The target was DOPA 4,5-dioxygenase from Abyssibacter, possibly just one domain of it: MIVQAASHPAWFHLHIYFDAQTQATARQLRQQILMEDWPLAYVGTLIPHAIGPHPRPMFELHAASAHLDAVCARLEARRGPHSVLIHPVQADEYAAHTRDARWLGPALALRLDRL

The starting binder was a nanobody, numbered here sequentially rather than by an antibody scheme: QVQLQESGGGLVQAGGSLRLSCAASGNIDSIEEMGWYRQAPGKERELVASIIDDDLTRYADSVKGRFTISRDNAKNTVYLQMNSLKPEDTAVYYCAASDGVFNPYPGYKGDPNRYWGQGTQVTVSS

Structure prediction before any mutation:
């Protein structure tokens, strides 16, 4: 039996976390992303509180799989103190936020029971 | 929930002008971007112009210098002034609003917080 190619995620979400002390630098980073026209389908607004599985304030970016490496390289250079969660968009959200997730900077303890 | 109401479309001869309006109502406090997309028969929907907050604008290359987007925050309304119209501008024009910033990307089905108007037909005859 020949197993054909596994499906690959078409989309990734990236979450850039901040707190009250770093909200200004998160806003500045977001503005740089918008002004430099990064290869993203969506740049979310700053959410100034924990929401769902996210234990801290954050904003999110949506990237096509083809652009993910370029976006991650730019974030590694620019993120400063901000941790970044990178996860595939897929039906299994628990796996997306655990097994299949990547981090730039220190990983945070996600609220997985809120998925 | 956000509702968008478009007006101002119609039939115009090449070289003419139209002004589209889009009024937003509902839970609009979080809306960051408003703008206009268009879709011609057999083509994908494309960004025409958008305004983020009240001063950052984006335009498709094909409309720069001819179209102007503006926003009246007191009325929660955006306008698209379309000058020097060409037959290639013929399309259904859709107002869109979002609590973030979208870029057109084929196949993207992402943000449930993006809202669309019903569309208004613009037809430019030679």
């Amino acid at each position: 039996m020949i197993v054909q190619a596994a499906s690959h995620p078409a989309w990734f979400h990236l979450h850039i976390y901040f707190d009250a002390q770093t909200q200004a630098t998160a806003r500045q980073l977001r503005q740089q992303i918008l002004m430099e026209d990064w290869p993203l389908a969506y740049v979310g607004t700053l959410i100034p509180h924990a929401i769902g599985p996210h234990p801290r304030p954050m904003f999110e970016l949506h990237a096509a799989s083809a652009h993910l490496d370029a976006v991650c390289a730019r974030l590694e250079a620019r993120r400063g103190p901000h941790s970044v969660l990178i996860h595939p968009v897929q039906a299994d959200e628990y796996a997306a936020h655990t097994r299949d997730a990547r981090w730039l900077g220190p990983a945070l303890a996600l609220r997985l029971d809120r998925l | 929930q956000v509702q968008l109401q478009e007006s101002g479309g119609g039939l115009v001869q090449a070289g003419g002008s139209l002004r589209l309006s889009c009024a937003a109502s509902g839970n609009i406090d979080s809306i960051e971007e408003m703008g206009w997309y268009r879709q011609a028969p057999g083509k994908e929907r494309e960004l025409v112009a958008s305004i983020i907050d009240d001063d950052l604008t984006r335009y498709a290359d094909s409309v720069k210098g001819r179209f102007t987007i503006s926003r009246d925050n007191a009325k929660n309304t955006v306008y698209l002034q379309m000058n020097s119209l060409k037959p290639e501008d013929t399309a259904v024009y859709y107002c869109a609003a979002s609590d973030g910033v979208f870029n057109p990307y084929p196949g993207y089905k992402g943000d449930p917080n993006r809202y669309w108007g019903q569309g208004t037909q613009v037809t430019v005859s030679s």

The site centred on the target's strand from Ala41 to Val43 and its neighbours. In the binder's CDR3, Val101 and Asn103 made backbone hydrogen bonds to that strand, while Asp99 and Phe102 met target Tyr42. Binder Tyr105 and Tyr108 lay against target Trp11, and Glu32 in CDR1 formed a salt bridge with target Arg30.

All structures and binding outcomes here were computed, not measured. Each mutant was built on, and compared with, the best design so far, called the template.

Swapping glycine 100 to arginine, phenylalanine 102 to isoleucine and tyrosine 105 to threonine was predicted to be very unfavorable for binding. No reliable pose emerged. Binder Phe102 had rested on target Tyr42, and Tyr105 on target Trp11, Ala64 and His67, but no single swap could be blamed.

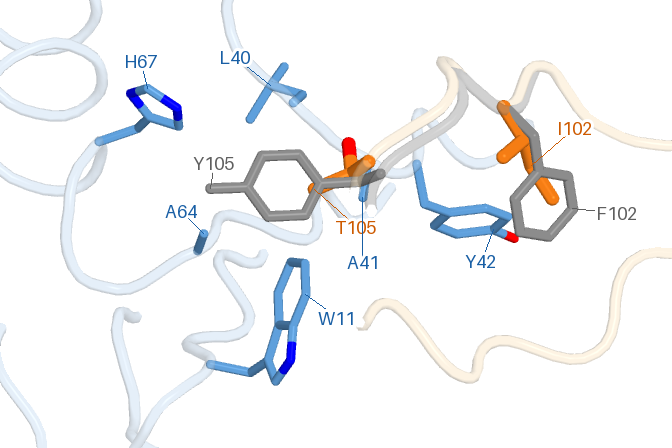
Tyrosine 105 to threonine and phenylalanine 102 to isoleucine near target Trp11, Tyr42 and His67, with old side chains gray, new ones orange and target residues blue. The close-ups each come from a single predicted structure, whose polar contacts are dashed; the text counts only contacts that most of the models share.

With tyrosine 108 changed to lysine, predicted affinity fell sharply. The tyrosine had packed against target Trp11, Ala41 and His62 and hydrogen-bonded to that histidine, whereas the mutant could not be placed confidently. A flexible, charged chain was presumably a poor substitute for the ring.

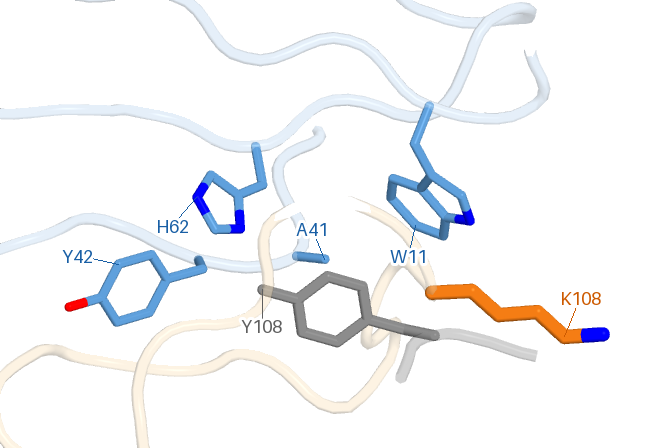
Tyrosine 108 to lysine, laid onto the template's pose, near target Trp11, Ala41 and His62.

Glycine 100 to leucine gave what was expected to be a far poorer binder than the template. The glycine had only grazed target Arg30 and the stretch from Tyr42 to Thr45, yet leucine left no dependable pose. That suggested either little room there or a backbone shape that needed glycine.

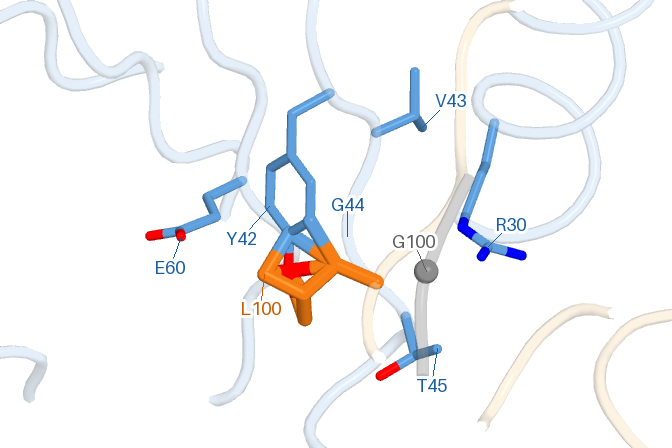
Glycine 100 to leucine beside target Arg30 and Tyr42 through Thr45.

Aspartate 111 to lysine was modelled as neutral for binding. Neither side chain touched the target consistently, which probably explained why reversing the charge mattered so little. The template stayed as it was.

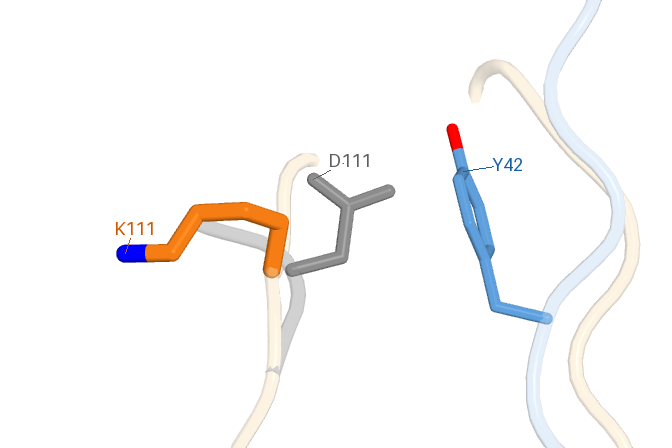
Aspartate 111 to lysine, shown with target Tyr42.

For aspartate 99 to arginine, computed affinity increased, and this mutant became the template. The aspartate's hydrogen bond to target Tyr42 disappeared and the arginine merely brushed target Thr45, but binder Asn113 now bonded to Tyr42 instead. That exchange did not clearly explain the gain.

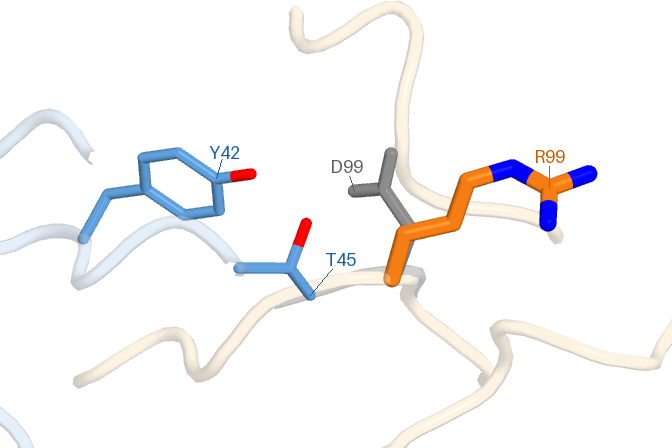
Aspartate 99 to arginine near target Tyr42 and Thr45.

Serine 30 to leucine, tyrosine 105 to phenylalanine and glycine 107 to phenylalanine made a predicted poorer binder. Binder Tyr105 had packed around target Trp11 and hydrogen-bonded to target His67, but neither new phenylalanine held a steady contact. Binder Leu30 just reached target Thr45, and Asn113 settled against Tyr42. The missing hydroxyl may have mattered, though it was not tested alone.

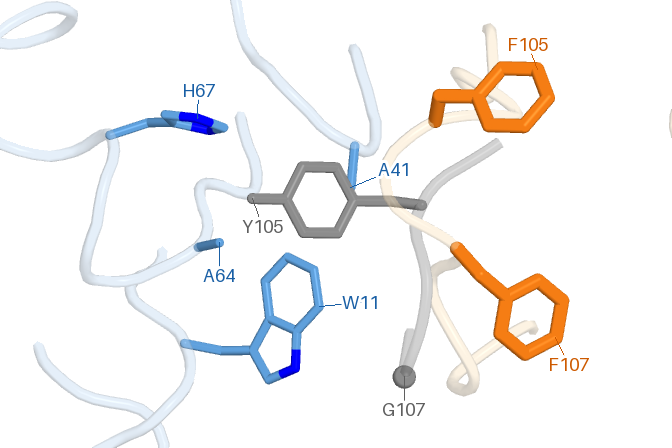
Tyrosine 105 and glycine 107, each to phenylalanine, near target Trp11, Ala64 and His67.

Glutamate 33 to leucine, phenylalanine 102 to tyrosine and asparagine 103 to tyrosine were together predicted to favor binding, and all three entered the template. Binder Tyr103 kept the backbone bond to target Ala41 and traded a hydrogen bond to the Leu40 backbone for packing on that leucine, a natural partner for a ring. Binder Tyr102 stayed on target Tyr42, while position 33 remained out of contact.

Elsewhere, binder Asn113 lost its bond, but CDR2 joined in, with Leu56 against target Leu34 and Arg58 in a salt bridge with target Asp37. The credit could not be divided among the swaps.

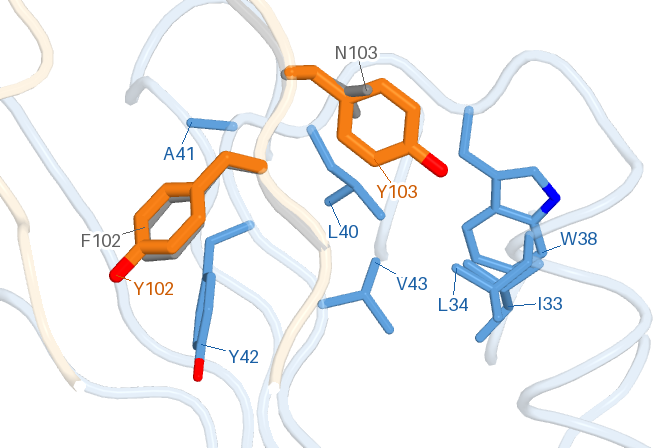
Asparagine 103 and phenylalanine 102, each to tyrosine, near target Leu40, Ala41 and Tyr42.

The tyrosine 108 to asparagine mutant showed a large drop in modelled affinity. The ring had covered target Trp11, Ala41, Tyr42 and His62, while asparagine held on to nothing. As with lysine, being able to hydrogen-bond apparently could not replace a broad aromatic surface.

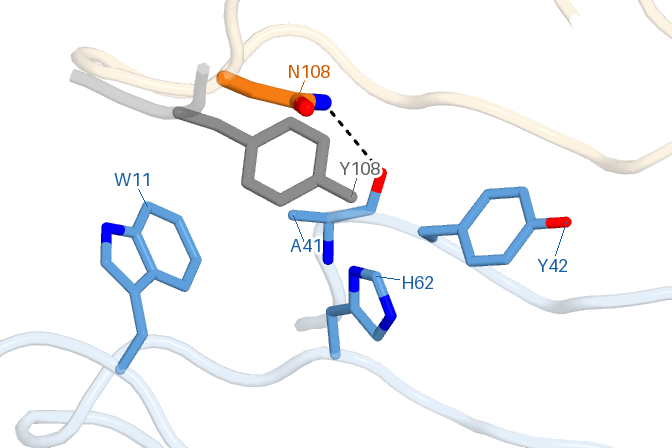
Tyrosine 108 to asparagine near target Trp11, Ala41, Tyr42 and His62.

Glycine 100 to proline was expected to bind far more weakly than the template. The glycine's light contact along the target strand gave way to an uncertain pose. Proline adds bulk and restricts the backbone, so either explanation offered for leucine could apply.

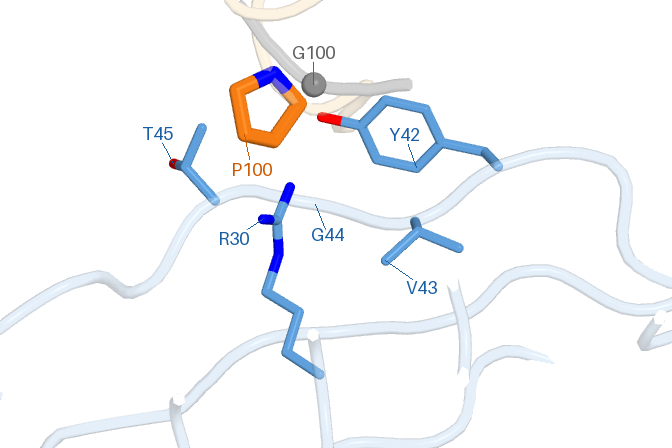
Glycine 100 to proline, laid onto the template's pose, beside target Arg30 and Tyr42 through Thr45.

Combining arginine 99 to tyrosine, glycine 100 to alanine and tyrosine 108 to histidine was computed to be strongly unfavorable. There was no trustworthy pose to inspect. Binder Arg99 had made only a glancing contact, so the other two positions, both already sensitive to single swaps, were the likelier causes.

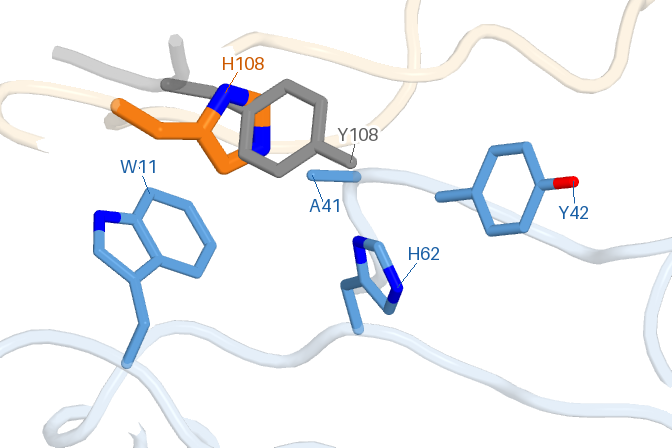
Tyrosine 108 to histidine near target Trp11, Ala41, Tyr42 and His62.

After arginine 58 to asparagine, predicted affinity decreased greatly. The salt bridge to target Asp37 vanished and nothing replaced it. Reaching that loop carboxylate seemed to require a long, positively charged side chain.

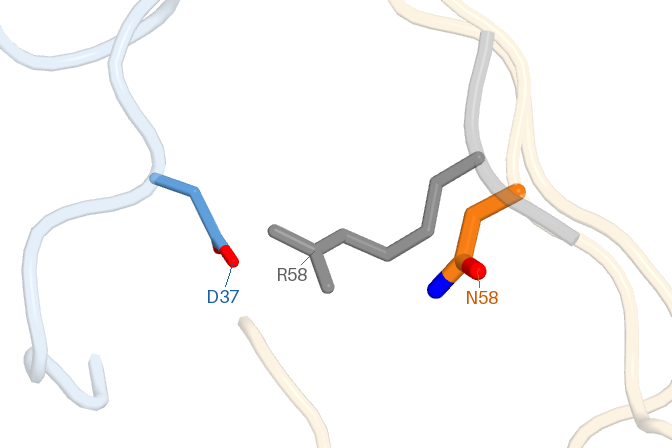
Arginine 58 to asparagine, shown with target Asp37.

Glycine 100 to threonine, tyrosine 102 to tryptophan and glycine 107 to phenylalanine yielded a much poorer binder in the prediction. Binder Tyr102 had lain on target Tyr42 and Gly107 had skimmed target Trp11, but the mutant found no convincing pose. Losing Gly100 might have been enough, so this said little about tryptophan.

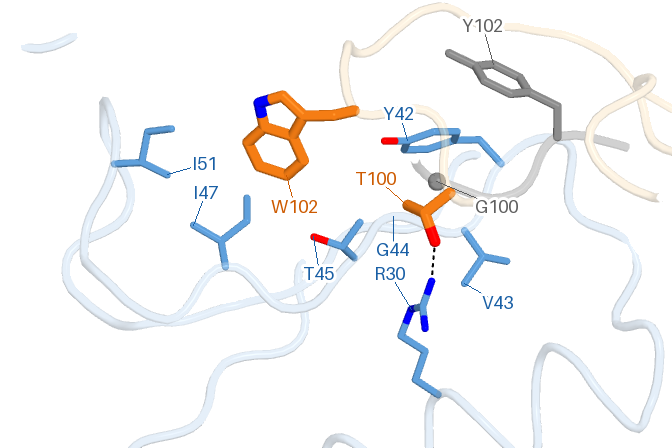
Glycine 100 to threonine and tyrosine 102 to tryptophan near target Arg30, Tyr42 and Thr45.

Proline 112 to glycine was modelled as favorable for binding and was carried into the template. Neither residue had a lasting target contact, so the contacts offered no explanation. Extra backbone freedom may have helped CDR3 settle.

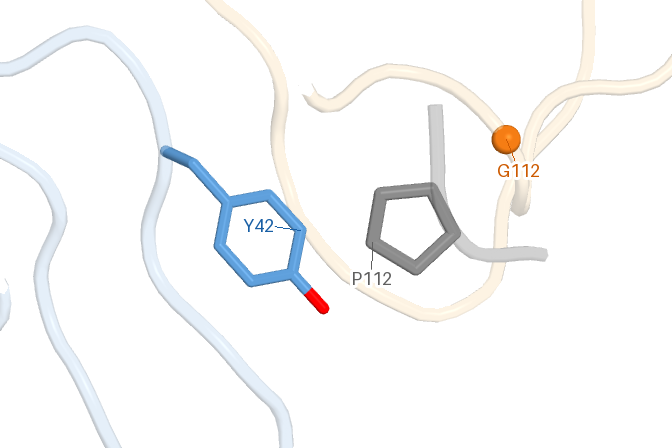
Proline 112 to glycine, shown with target Tyr42.

With glutamate 32 changed to aspartate, expected affinity went down. The salt bridge to target Arg30 survived, and binder Arg58 and Arg99 gained hydrogen bonds to target Leu34 and Tyr42, respectively. However, binder Tyr103 came off target Leu40. The shorter acid perhaps pulled the binder into a less comfortable position.

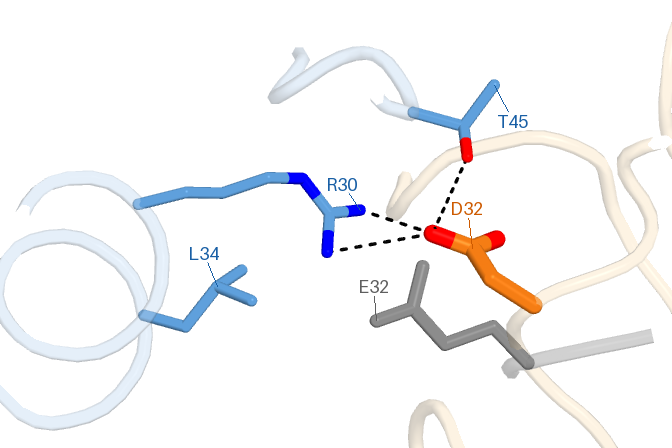
Glutamate 32 to aspartate near target Arg30, Leu34 and Thr45.

Glycine 100 to leucine, tyrosine 105 to leucine and tyrosine 108 to methionine produced a predicted binder far weaker than the template. No pose was credible. The replacements for the tyrosines could not reproduce their hydrogen bonds to target His67 and His62, but leucine at binder position 100 had already been as disruptive alone.

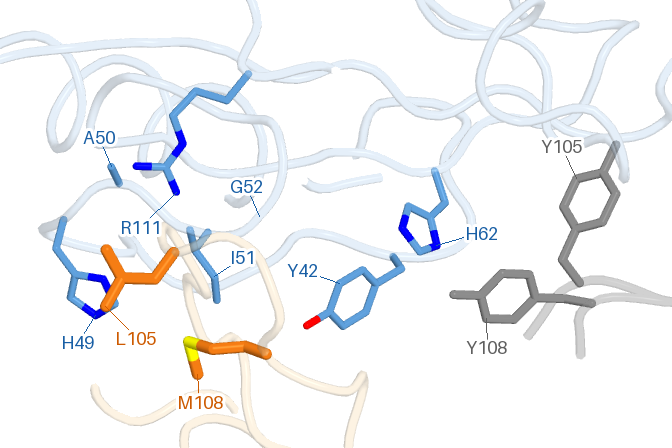
Tyrosine 105 to leucine and tyrosine 108 to methionine, laid onto the template's pose, with target Tyr42, Ile51 and His62.

Arginine 58 to asparagine, tyrosine 103 to leucine and tyrosine 105 to arginine were computed to be highly unfavorable together. Binder Arg105 left the patch around target Trp11 and His67 for Leu40 and Ala41, taking over the Asp37 salt bridge that position 58 had lost. Binder Leu103 held target Ala41 but not Leu40.

Binder Asn113 regained target Tyr42, while Tyr108 slipped off it and Leu56 left target Leu34. Restoring a salt bridge evidently did not make up for the other changes.

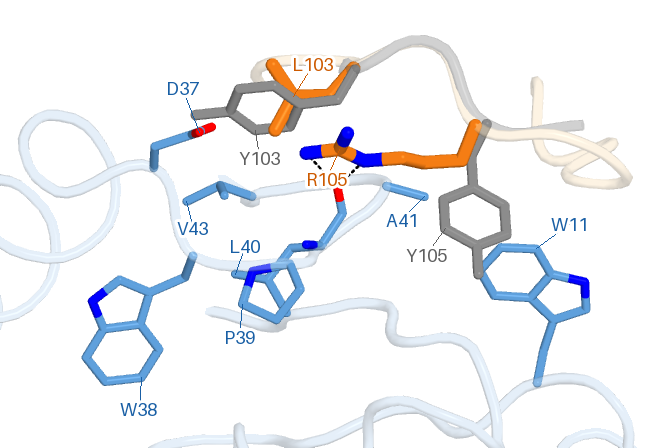
Tyrosine 105 to arginine and tyrosine 103 to leucine near target Trp11, Asp37, Leu40 and Ala41.

For glycine 107 to isoleucine, modelled affinity fell steeply. The faint contact with target Trp11 disappeared, and neighbouring binder Tyr108 stopped packing on target Tyr42. A bulky residue here plausibly distorted the loop between the two tyrosines, which would also fit both mutants carrying Phe107.

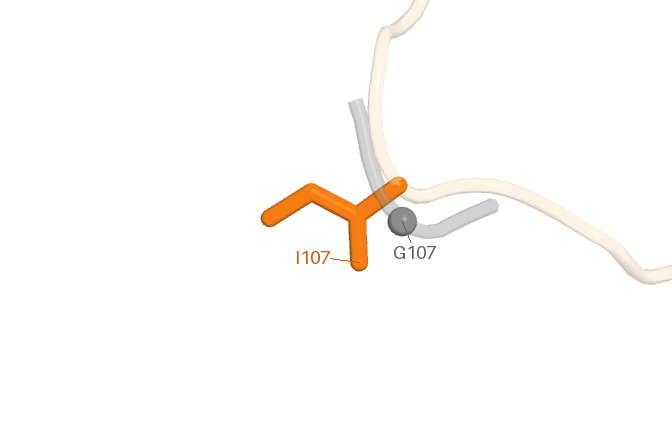
Glycine 107 to isoleucine, with no target residue close enough to draw.

The best design overall carried glutamate 33 to leucine, aspartate 99 to arginine, phenylalanine 102 to tyrosine, asparagine 103 to tyrosine and proline 112 to glycine. It had a confidently modelled interface and was predicted to bind far better than the start.

Its sequence was: QVQLQESGGGLVQAGGSLRLSCAASGNIDSIELMGWYRQAPGKERELVASIIDDDLTRYADSVKGRFTISRDNAKNTVYLQMNSLKPEDTAVYYCAASRGVYYPYPGYKGDGNRYWGQGTQVTVSS

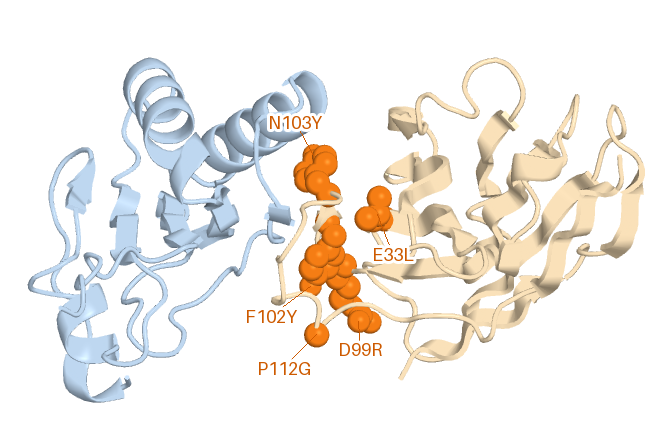
The whole final complex, with the target pale blue, the binder pale orange and side chains that differ from the start as orange spheres.

The predictions favored a CDR3 that paired its backbone with target Val43 and Ala41 through binder Val101 and Tyr103, then covered the surrounding surface with rings. Binder Tyr108, against target Trp11 and His62, had the clearest support. Tyr105 by target His67, Tyr102 on target Tyr42 and Tyr103 on target Leu40 completed that cover, although those positions were only changed in combinations.

Around this core, the models preferred long charged side chains, with binder Glu32 facing target Arg30 and binder Arg58 facing target Asp37. Nonpolar binder Leu56 and Val101 sat against target Leu34. The predictions also favored arginine at binder position 99 and glycine at 112, for reasons the contacts left open. They argued against shortening either salt-bridging residue, replacing Tyr108 with a nonaromatic side chain, or adding bulk at Gly100 or Gly107, however little those glycines touched the target.